Interviewer: The target is a toxin from Zetaproteobacteria, possibly one domain of it: MNSFKLTAEAKTSLTNIARYTEQTWGKKQRNAYLKQLDDCFHLLGKHPTQGKERPEINPSLRSFAVGKHVVFYSEKPNMVIIVNILHQRMDFETKLSIIK

The starting antibody Fv, numbered sequentially along each chain, is: VH: QVQLQQSGPGLVKPSQTLSLTCGISGDSVSSSRSIWNWLRQSPSRGLEWLGRTNLGLIPYNDYAVSMKSRITINPDTSRNQFSLQLNSVTPEDTAVYYCARDSQTDDRPGSYYMDVWGRGTLVTVSS VL: QSVLTQPPSASGTPGQRVTISCSGSSSNIGKYGVNWYQQVPGKPPKLLIYYNNKRASGVSDRFSGSKSGTSASLAISGLQSEDEADYYCEAAEGSGDELVFGGGTKLTVL

Computed backbone of the complex, before any changes:
């Protein structure tokens, strides 16, 4: 059983992060950074309360910072949903408020 | 309290390398929660961001697109400082240079802002 | 030439409210949070507002920020002589790994 699942938006964001990181710093750096993100997803699946609650965006939403990004997720029975992965400087309310 | 102490020569000849250093007290250059920036300011160009460094789990440097070919920013963990090198300077590089810290707030993980600034160093590029 | 557009000057009299605009695009203000800095002559910039509308520590509630679409605004109410300074907006650009500033607005308190 997977302890997490990514939304379509999160998968797109992850693909864009991988592409940009490879173009900017090469394959080694891209692989290391993707490993860091994957480790974060597994951590959140095992410990879903590790992230900070974000009720100002959505009552069910939590966030967890990793590297240059913030992982937004929500808890479901027996798993977490990775809602999106956004750059640390992004306007989160604008990007996330339209997901409902 | 976090403080930034800038040092370096105030006069540099054209075509040479501008080198500045920013010493850090009250924080660590290797802190994953802190990003270390260089900026400059001149009457003709205003305030410009030059680049940054972070020594997180996976270190990174970012540079302004206009500066990428000439700029290097280096952290030095043994001295708790970070440096700026700008190659092949011209008089258009005359400016006040600032170092600044970007830090993540406890209330908004992943939100960064430049909360601590050095006092600035005027660098004149002239023959 | 700055990526973000600010009026070069603004003015007001003590007690009045003044606003300073910052116009950008979908690649900066439209995607990223906006920060505002105050710079008194002879001193480095000082953070006033971060993430569109959050006041930095020790900043008076007379300062407020807002954002709509690709534009941001700094408002100063109850204008005081000590507010006379240059004001800069800032946001990330493109991928988020580059920062861009407005050209600055010189505020004069008459």
């Amino acid at each position: 059983m997977n302890s997490f699942k990514l939304t379509a938006e999160a998968k797109t964001s992850l693909t864009n992060i991988a592409r940009y990181t490879e173009q900017t710093w090469g394959k080694k750096q891209r692989n290391a950074y993707l490993k860091q993100l994957d480790d974060c997803f597994h951590l959140l699946g095992k410990h879903p309360t590790q992230g900070k609650e974000r009720p100002e965006i959505n009552p069910s939403l939590r966030s967890f910072a990793v590297g240059k990004h913030v992982v937004f997720y929500s808890e479901k029975p027996n798993m977490v949903i990775i809602v999106n992965i956004l750059h640390q400087r992004m306007d989160f309310e604008t990007k996330l408020s339209i997901i409902k | 309290q976090v403080q930034l102490q800038q040092s370096g020569p105030g006069l540099v000849k054209p075509s040479q390398t501008l080198s500045l250093t920013c010493g850090i007290s009250g924080d660590s250059v290797s802190s994953s929660r802190s990003i270390w920036n260089w900026l400059r300011q001149s009457p003709s160009r205003g305030l410009e961001w030059l680049g940054r460094t972070n020594l997180g789990l996976i270190p990174y440097n970012d540079y302004a697109v206009s500066m990428k070919s000439r700029i290097t920013i280096n952290p030095d963990t043994s001295r708790n400082q970070f440096s700026l090198q700008l190659n092949s300077v011209t008089p258009e590089d005359t400016a006040v240079y600032y170092c600044a810290r970007d830090s993540q707030t406890d209330d908004r993980p992943g939100s960064y802002y430049m909360d601590v600034w050095g006092r600035g160093t005027l660098v004149t590029v002239s023959s | 030439q700055s990526v973000l557009t600010q009026p070069p000057s603004a003015s007001g009299t003590p007690g009045q409210r003044v606003t300073i605009s910052c116009s950008g695009s979908s690649s900066n203000i439209g995607k990223y949070g906006v920060n505002w800095y105050q710079q008194v002559p002879g001193k480095p910039p000082k953070l006033l507002i971060y993430y569109n509308n959050k006041r930095a520590s020790g900043v008076s509630d007379r300062f407020s920020g807002s954002k709509s679409g690709t534009s941001a605004s700094l408002a100063i109410s109850g204008l005081q002589s000590e507010d006379e300074a240059d004001y800069y907006c800032e946001a990330a650009e493109g991928s988020g790994d580059e920062l861009v500033f407005g050209g600055g607005t010189k505020l004069t308190v008459l």

Designer: All structures and binding effects here are computed predictions, not experimental findings.

Interviewer: Heavy R108 forms salt bridges with target E56 and E93 but lies near the like-charged R54, while heavy S111 grazes target Q88 and F92. With heavy R108Q/S111G, does the binder hold on any differently?

Designer: Not really; predicted binding is about the same, so the starting design remains our template. The glutamine only brushes target K52 and R54, and the glycine makes no lasting contact. Losing repulsion may offset losing the bridges.

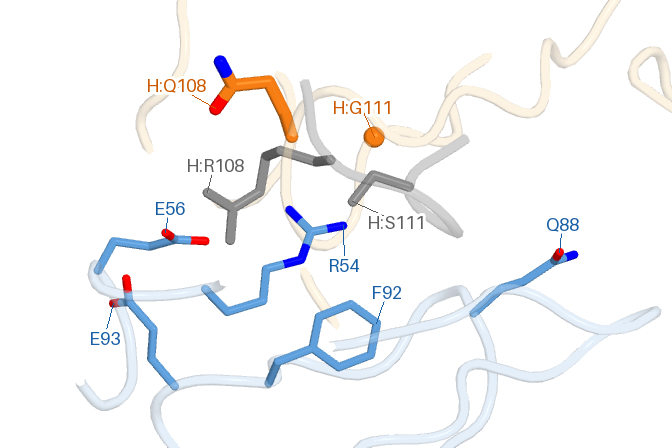
Heavy R108Q/S111G near target R54, E56 and E93, with old side chains gray, new ones orange and target residues blue. Dashes in these pictures mark polar contacts in a single prediction; the text goes by what most predictions agree on, which may be fewer bonds.

Interviewer: Heavy R52 sits near the positive target K68 and R89, light Y32 rests on target H87, R89 and M90, and light L99 also touches that R89. Is binding gained or reduced with heavy R52K plus light Y32P/L99F?

Designer: Greatly reduced, in the prediction, so the template stays. The variant cannot be placed reliably, which leaves no contacts to explain the loss.

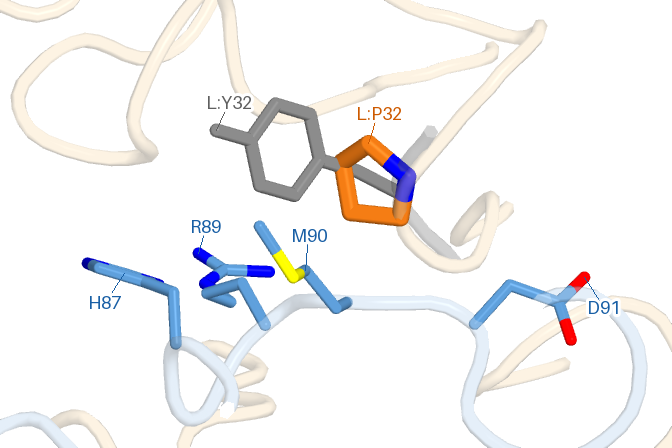
Light Y32P, overlaid on the earlier pose, near target H87, R89 and M90.

Interviewer: Light G33, in CDR-L1, makes a backbone-to-backbone hydrogen bond with target R89. What is the expected affinity change for light G33Y?

Designer: An increase, and this becomes the template. Tyrosine keeps the bond and also packs against target R89. Covering that long side chain, which glycine cannot do, probably outweighs the packing lost nearby at target H87 and D91.

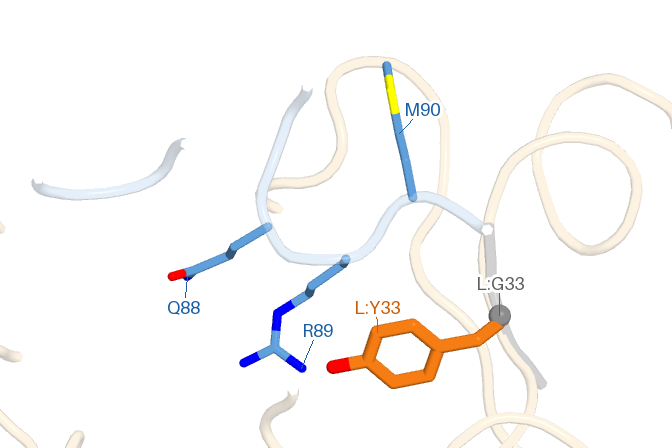
Light G33Y beside target Q88, R89 and M90.

Interviewer: In CDR-H3, heavy Q104 skims target A65 and heavy Y113 has no steady partner. Does heavy Q104D/Y113D change the hold?

Designer: Not appreciably in the model, and the template stands. The aspartates only graze target A65 and R89, perhaps too loosely for their charge to help.

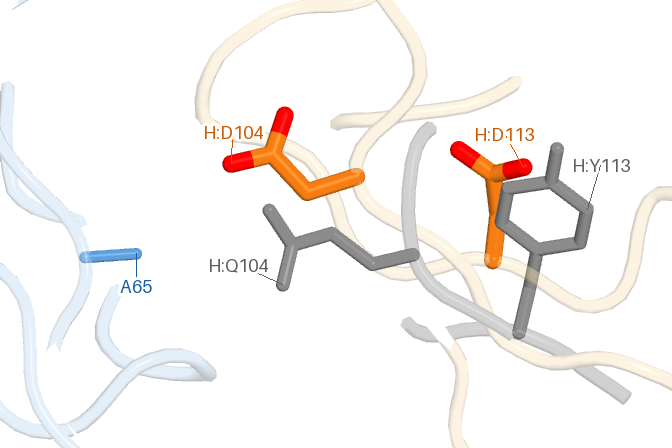
Heavy Q104D/Y113D with target A65.

Interviewer: Heavy Y60 leans on target K68, light Y32 on target R89 and M90, and light Y33 both bonds to and covers that R89. Is binding gained or reduced with heavy Y60W plus light Y32Q/Y33D?

Designer: Predicted binding is reduced, so we keep the template. The pose changes: the tryptophan meets target R30, the glutamine bonds to target K28, and the aspartate finds no stable partner. Removing both light-chain rings may unseat the binder, though no swap is isolated.

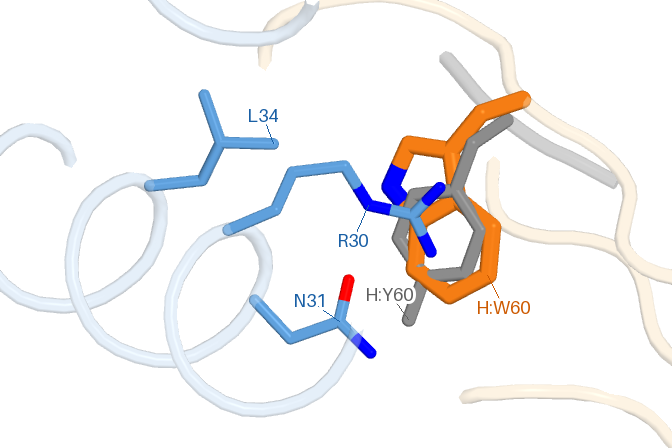
Heavy Y60W near target R30, N31 and L34, with the old binder overlaid on the new pose.

Interviewer: Heavy P59 has no regular contact, heavy Y60 touches target K68, and light K31 pairs backbones with target D91. What affinity change is expected for heavy P59V/Y60W plus light K31G?

Designer: An increase, and all three swaps enter the template. The tryptophan lies against target T21, W25, Y33 and K68, the valine's backbone bonds to target Q29, and the glycine keeps the backbone pairing. A broad ring plausibly suits this aromatic patch, but credit is shared, and the same tryptophan does not rescue the previous variant.

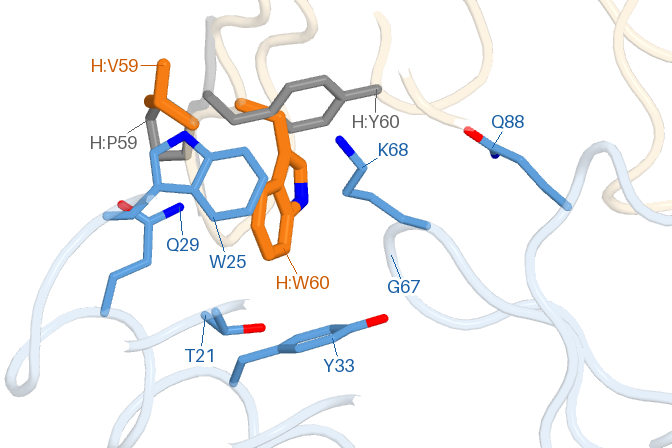
Heavy P59V/Y60W among target T21, W25, Q29, Y33 and K68.

Interviewer: Light G96, in CDR-L3, brushes target H87 and R89. If we swap in light G96N, does the binder hold differently?

Designer: Not really; the modelled hold is similar, and the template stays. The asparagine's backbone bonds to target Y20, but light S95 and D97 lose their bonds to it, which looks like an even trade.

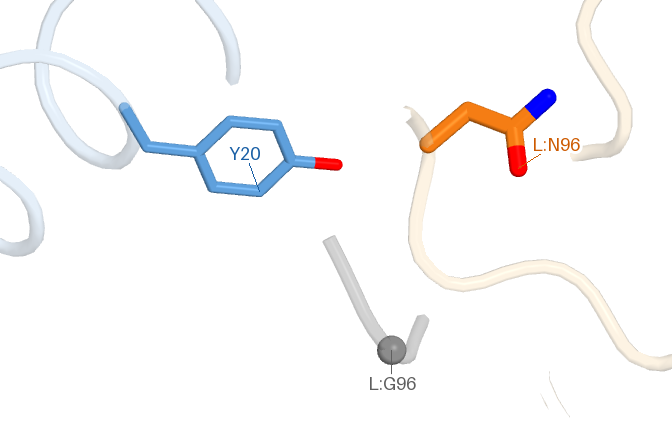
Light G96N near target Y20, with the old binder overlaid on the new pose.

Interviewer: Light Y33 and A92 both press against target R89, the tyrosine also bonding through its backbone. Is binding gained or reduced with light Y33H/A92I?

Designer: Sharply reduced, by prediction, so neither is kept. Both new residues still pack against target R89, and histidine even adds a hydrogen bond, so these contacts don't explain the drop. Crowding by isoleucine is one possibility.

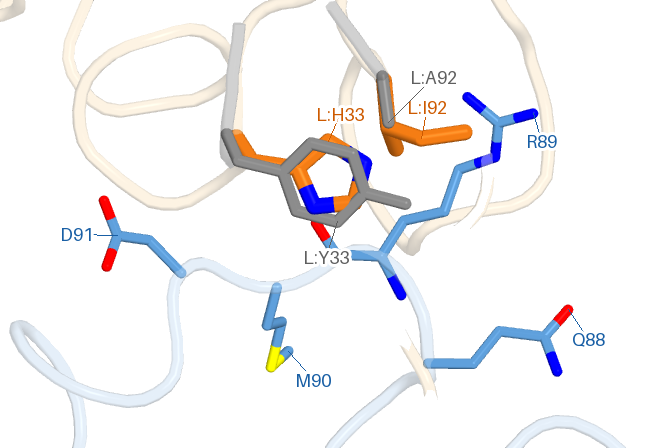
Light Y33H/A92I beside target Q88, R89, M90 and D91.

Interviewer: Starting again from that tyrosine on target R89, what is the expected affinity change for light Y33I?

Designer: None to speak of, so tyrosine stays. Isoleucine preserves the backbone bond and packs against target D91 instead, suggesting that a ring is not essential here.

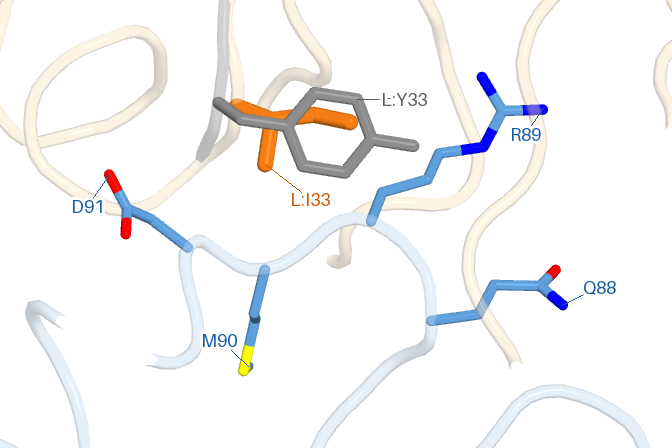
Light Y33I beside target R89 and D91.

Interviewer: Heavy V59 bonds to target Q29, heavy R108 bridges to target E56 and E93, and light Y33 covers target R89. Does heavy V59P/R108Y plus light Y33G alter the hold?

Designer: Yes, it is predicted to loosen, and the template stands. Both backbone bonds survive, but the new tyrosine has no steady partner and glycine gives up the packing on target R89. That fits the earlier gain from light G33Y, though the heavy swaps may contribute.

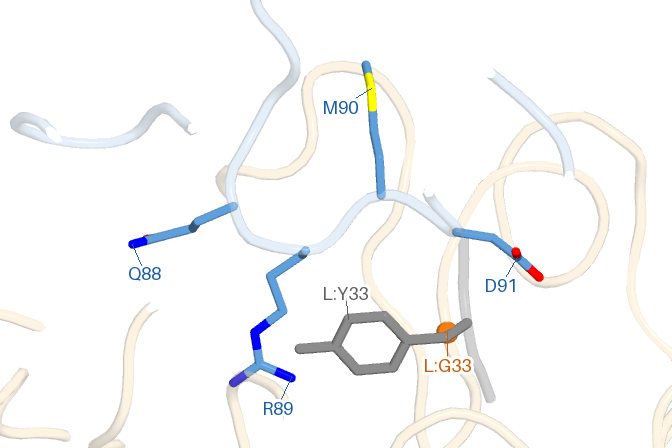
Light Y33G beside target Q88, R89, M90 and D91.

Interviewer: Heavy I35, in CDR-H1, just reaches target Q88. Is binding gained or reduced with heavy I35Y?

Designer: Neither; computed binding is about level, so the template is unchanged. The ring packs against target Q88 while heavy R108 loses its bridge to target E56, possibly cancelling any benefit.

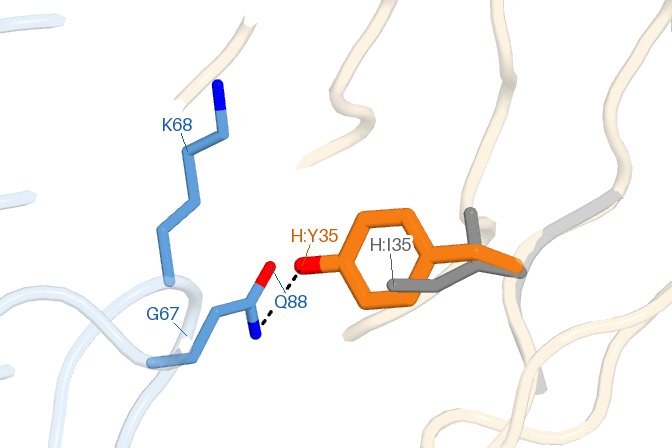
Heavy I35Y near target G67, K68 and Q88.

Interviewer: Heavy R108 pairs with target E56 and E93, and heavy G110 skims target A65, V70 and Q88. What affinity change is expected for heavy R108F/G110P?

Designer: A decrease, so we keep the template. Phenylalanine rests on target R54, which the proline only grazes. The bridges are gone, and heavy P109 comes off target K52. The added proline may distort CDR-H3, but the two effects cannot be separated.

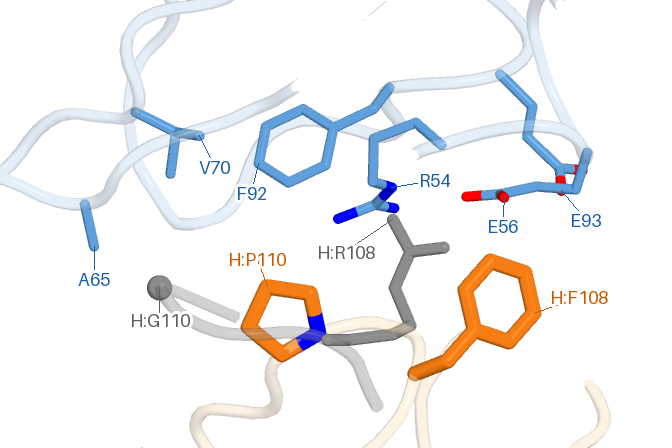
Heavy R108F/G110P near target R54, E56, A65 and E93.

Interviewer: Heavy P109 sits against target K52. With heavy P109L, does the binder hold on any differently?

Designer: Not really, the model says, and proline stays. Leucine's backbone bonds to target R54, and heavy S111 bonds to target Q88, while heavy R108 sheds one repulsion and one bridge. The loop seems to exchange contacts of similar worth.

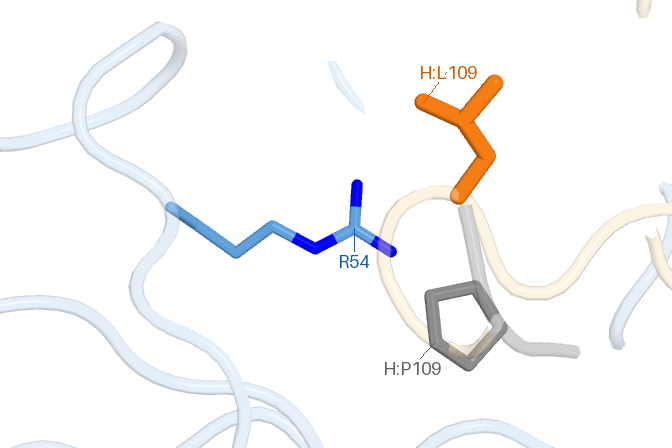
Heavy P109L near target R54, with the old binder overlaid on the new pose.

Interviewer: Light Y51, in CDR-L2, hydrogen-bonds to the backbone of target F92. Is binding gained or reduced with light Y51N?

Designer: Neither; predicted binding hardly moves, and the template stands. Asparagine makes no lasting contact, so that bond probably contributes little.

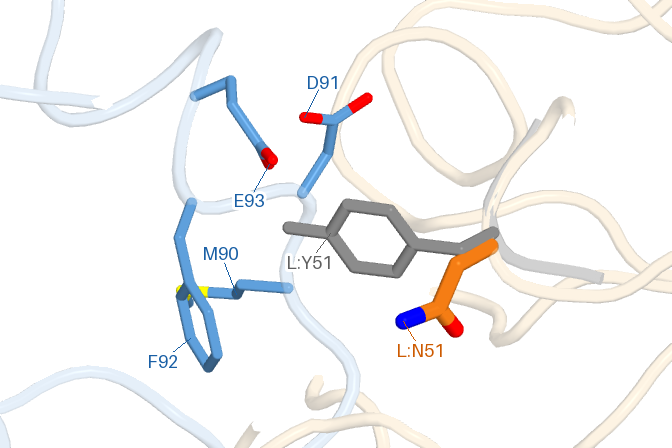
Light Y51N near target D91, F92 and E93.

Interviewer: Heavy S111 grazes target Q88 and F92, light Y32 covers target R89 and M90, and light A92 touches the same arginine. What is the expected affinity change for heavy S111A plus light Y32G/A92V?

Designer: A large decrease, so none carries forward. Valine still meets target R89, but the new alanine has no steady partner, glycine scarcely reaches the target, and light Y33 loses its backbone bond. The missing ring, the bulkier valine or both may disrupt the fit around the arginine.

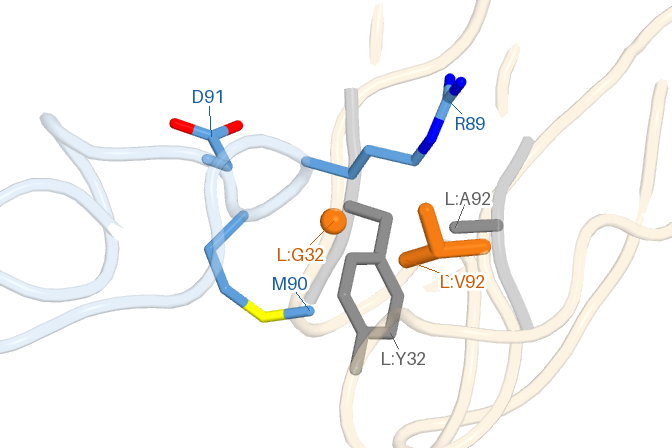
Light Y32G/A92V beside target R89, M90 and D91.

Interviewer: Heavy I35 brushes target Q88, and heavy R108 bridges to target E56 and E93 close to R54. Does heavy I35Q/R108G change the hold?

Designer: Yes, it is predicted to hold better, and it becomes the template. Glutamine hydrogen-bonds to target Q88 and R89. Glycine merely skims target K52, giving up both the bridges and the repulsion, and heavy P109 settles on target A65. The new bonds are a plausible cause, though neither swap appears alone.

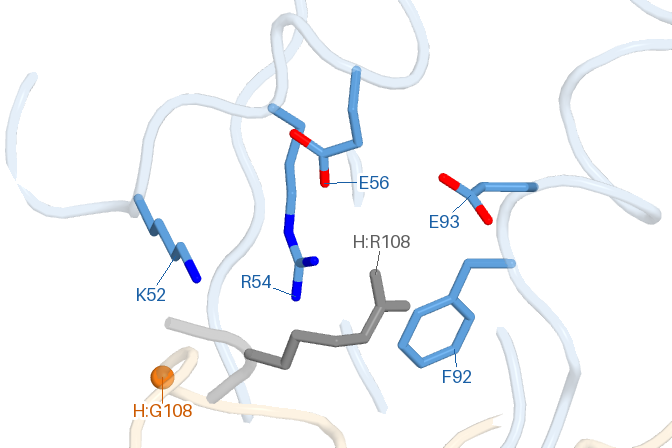
Heavy R108G near target K52, R54, E56 and E93.

Interviewer: Heavy N61 bonds through its backbone to target W25, light Y33 holds target R89, and light G96 grazes target H87 and R89. Is binding gained or reduced with heavy N61H plus light Y33F/G96I?

Designer: Greatly reduced in the prediction, so the template stays. Histidine and phenylalanine keep the backbone bonds, but the phenyl ring shifts to target M90, D91 and F92, and isoleucine only brushes target Y20. Heavy Q35 loses its bond to target R89, and light S95 its bond to target Y20. Those losses may matter, but no single swap can be blamed.

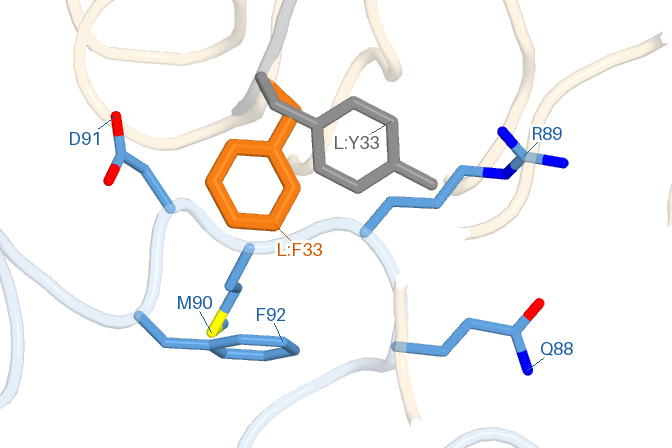
Light Y33F beside target R89, M90, D91 and F92.

Interviewer: Which design comes out best overall?

Designer: The one carrying heavy I35Q/P59V/Y60W/R108G and light K31G/G33Y. It is predicted to bind far better than the start, with a confidently modelled interface: VH: QVQLQQSGPGLVKPSQTLSLTCGISGDSVSSSRSQWNWLRQSPSRGLEWLGRTNLGLIVWNDYAVSMKSRITINPDTSRNQFSLQLNSVTPEDTAVYYCARDSQTDDGPGSYYMDVWGRGTLVTVSS VL: QSVLTQPPSASGTPGQRVTISCSGSSSNIGGYYVNWYQQVPGKPPKLLIYYNNKRASGVSDRFSGSKSGTSASLAISGLQSEDEADYYCEAAEGSGDELVFGGGTKLTVL

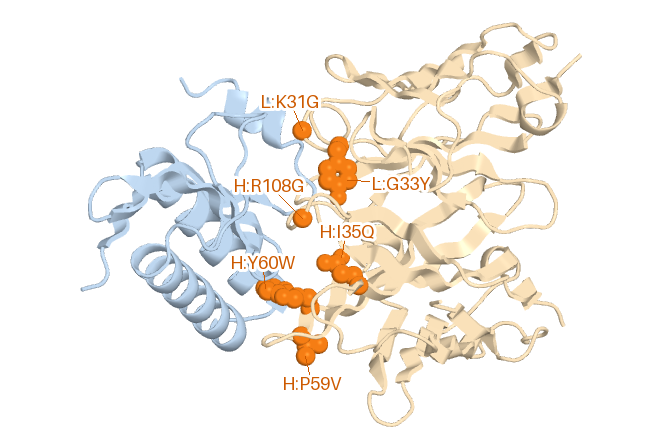
The final complex, with the target pale blue, the binder pale orange and side chains that differ from the start as orange spheres.

Interviewer: What does this target want from a binder?

Designer: The predictions favor enclosing target R89. Light Y32, Y33, A92 and L99 pack around it, heavy D102 supplies a countercharge, and the polar heavy Q35 adds hydrogen bonds. At light 33, tyrosine outperforms glycine, the only gain traced to a single swap, and isoleucine does about as well as tyrosine.

They also favor a large aromatic at heavy 60 against target T21, W25 and Y33, supported by the hydrophobic heavy L57 and I58, while the acidic heavy D62 and light D97 pair with target K68. The salt bridges of heavy 108 and the hydrogen bond of light 51 appear dispensable.

The predictions disfavor variants that remove the ring at light 32, enlarge light A92 or put an aromatic at heavy 108. Those swaps always come with others, so each is a caution rather than a rule.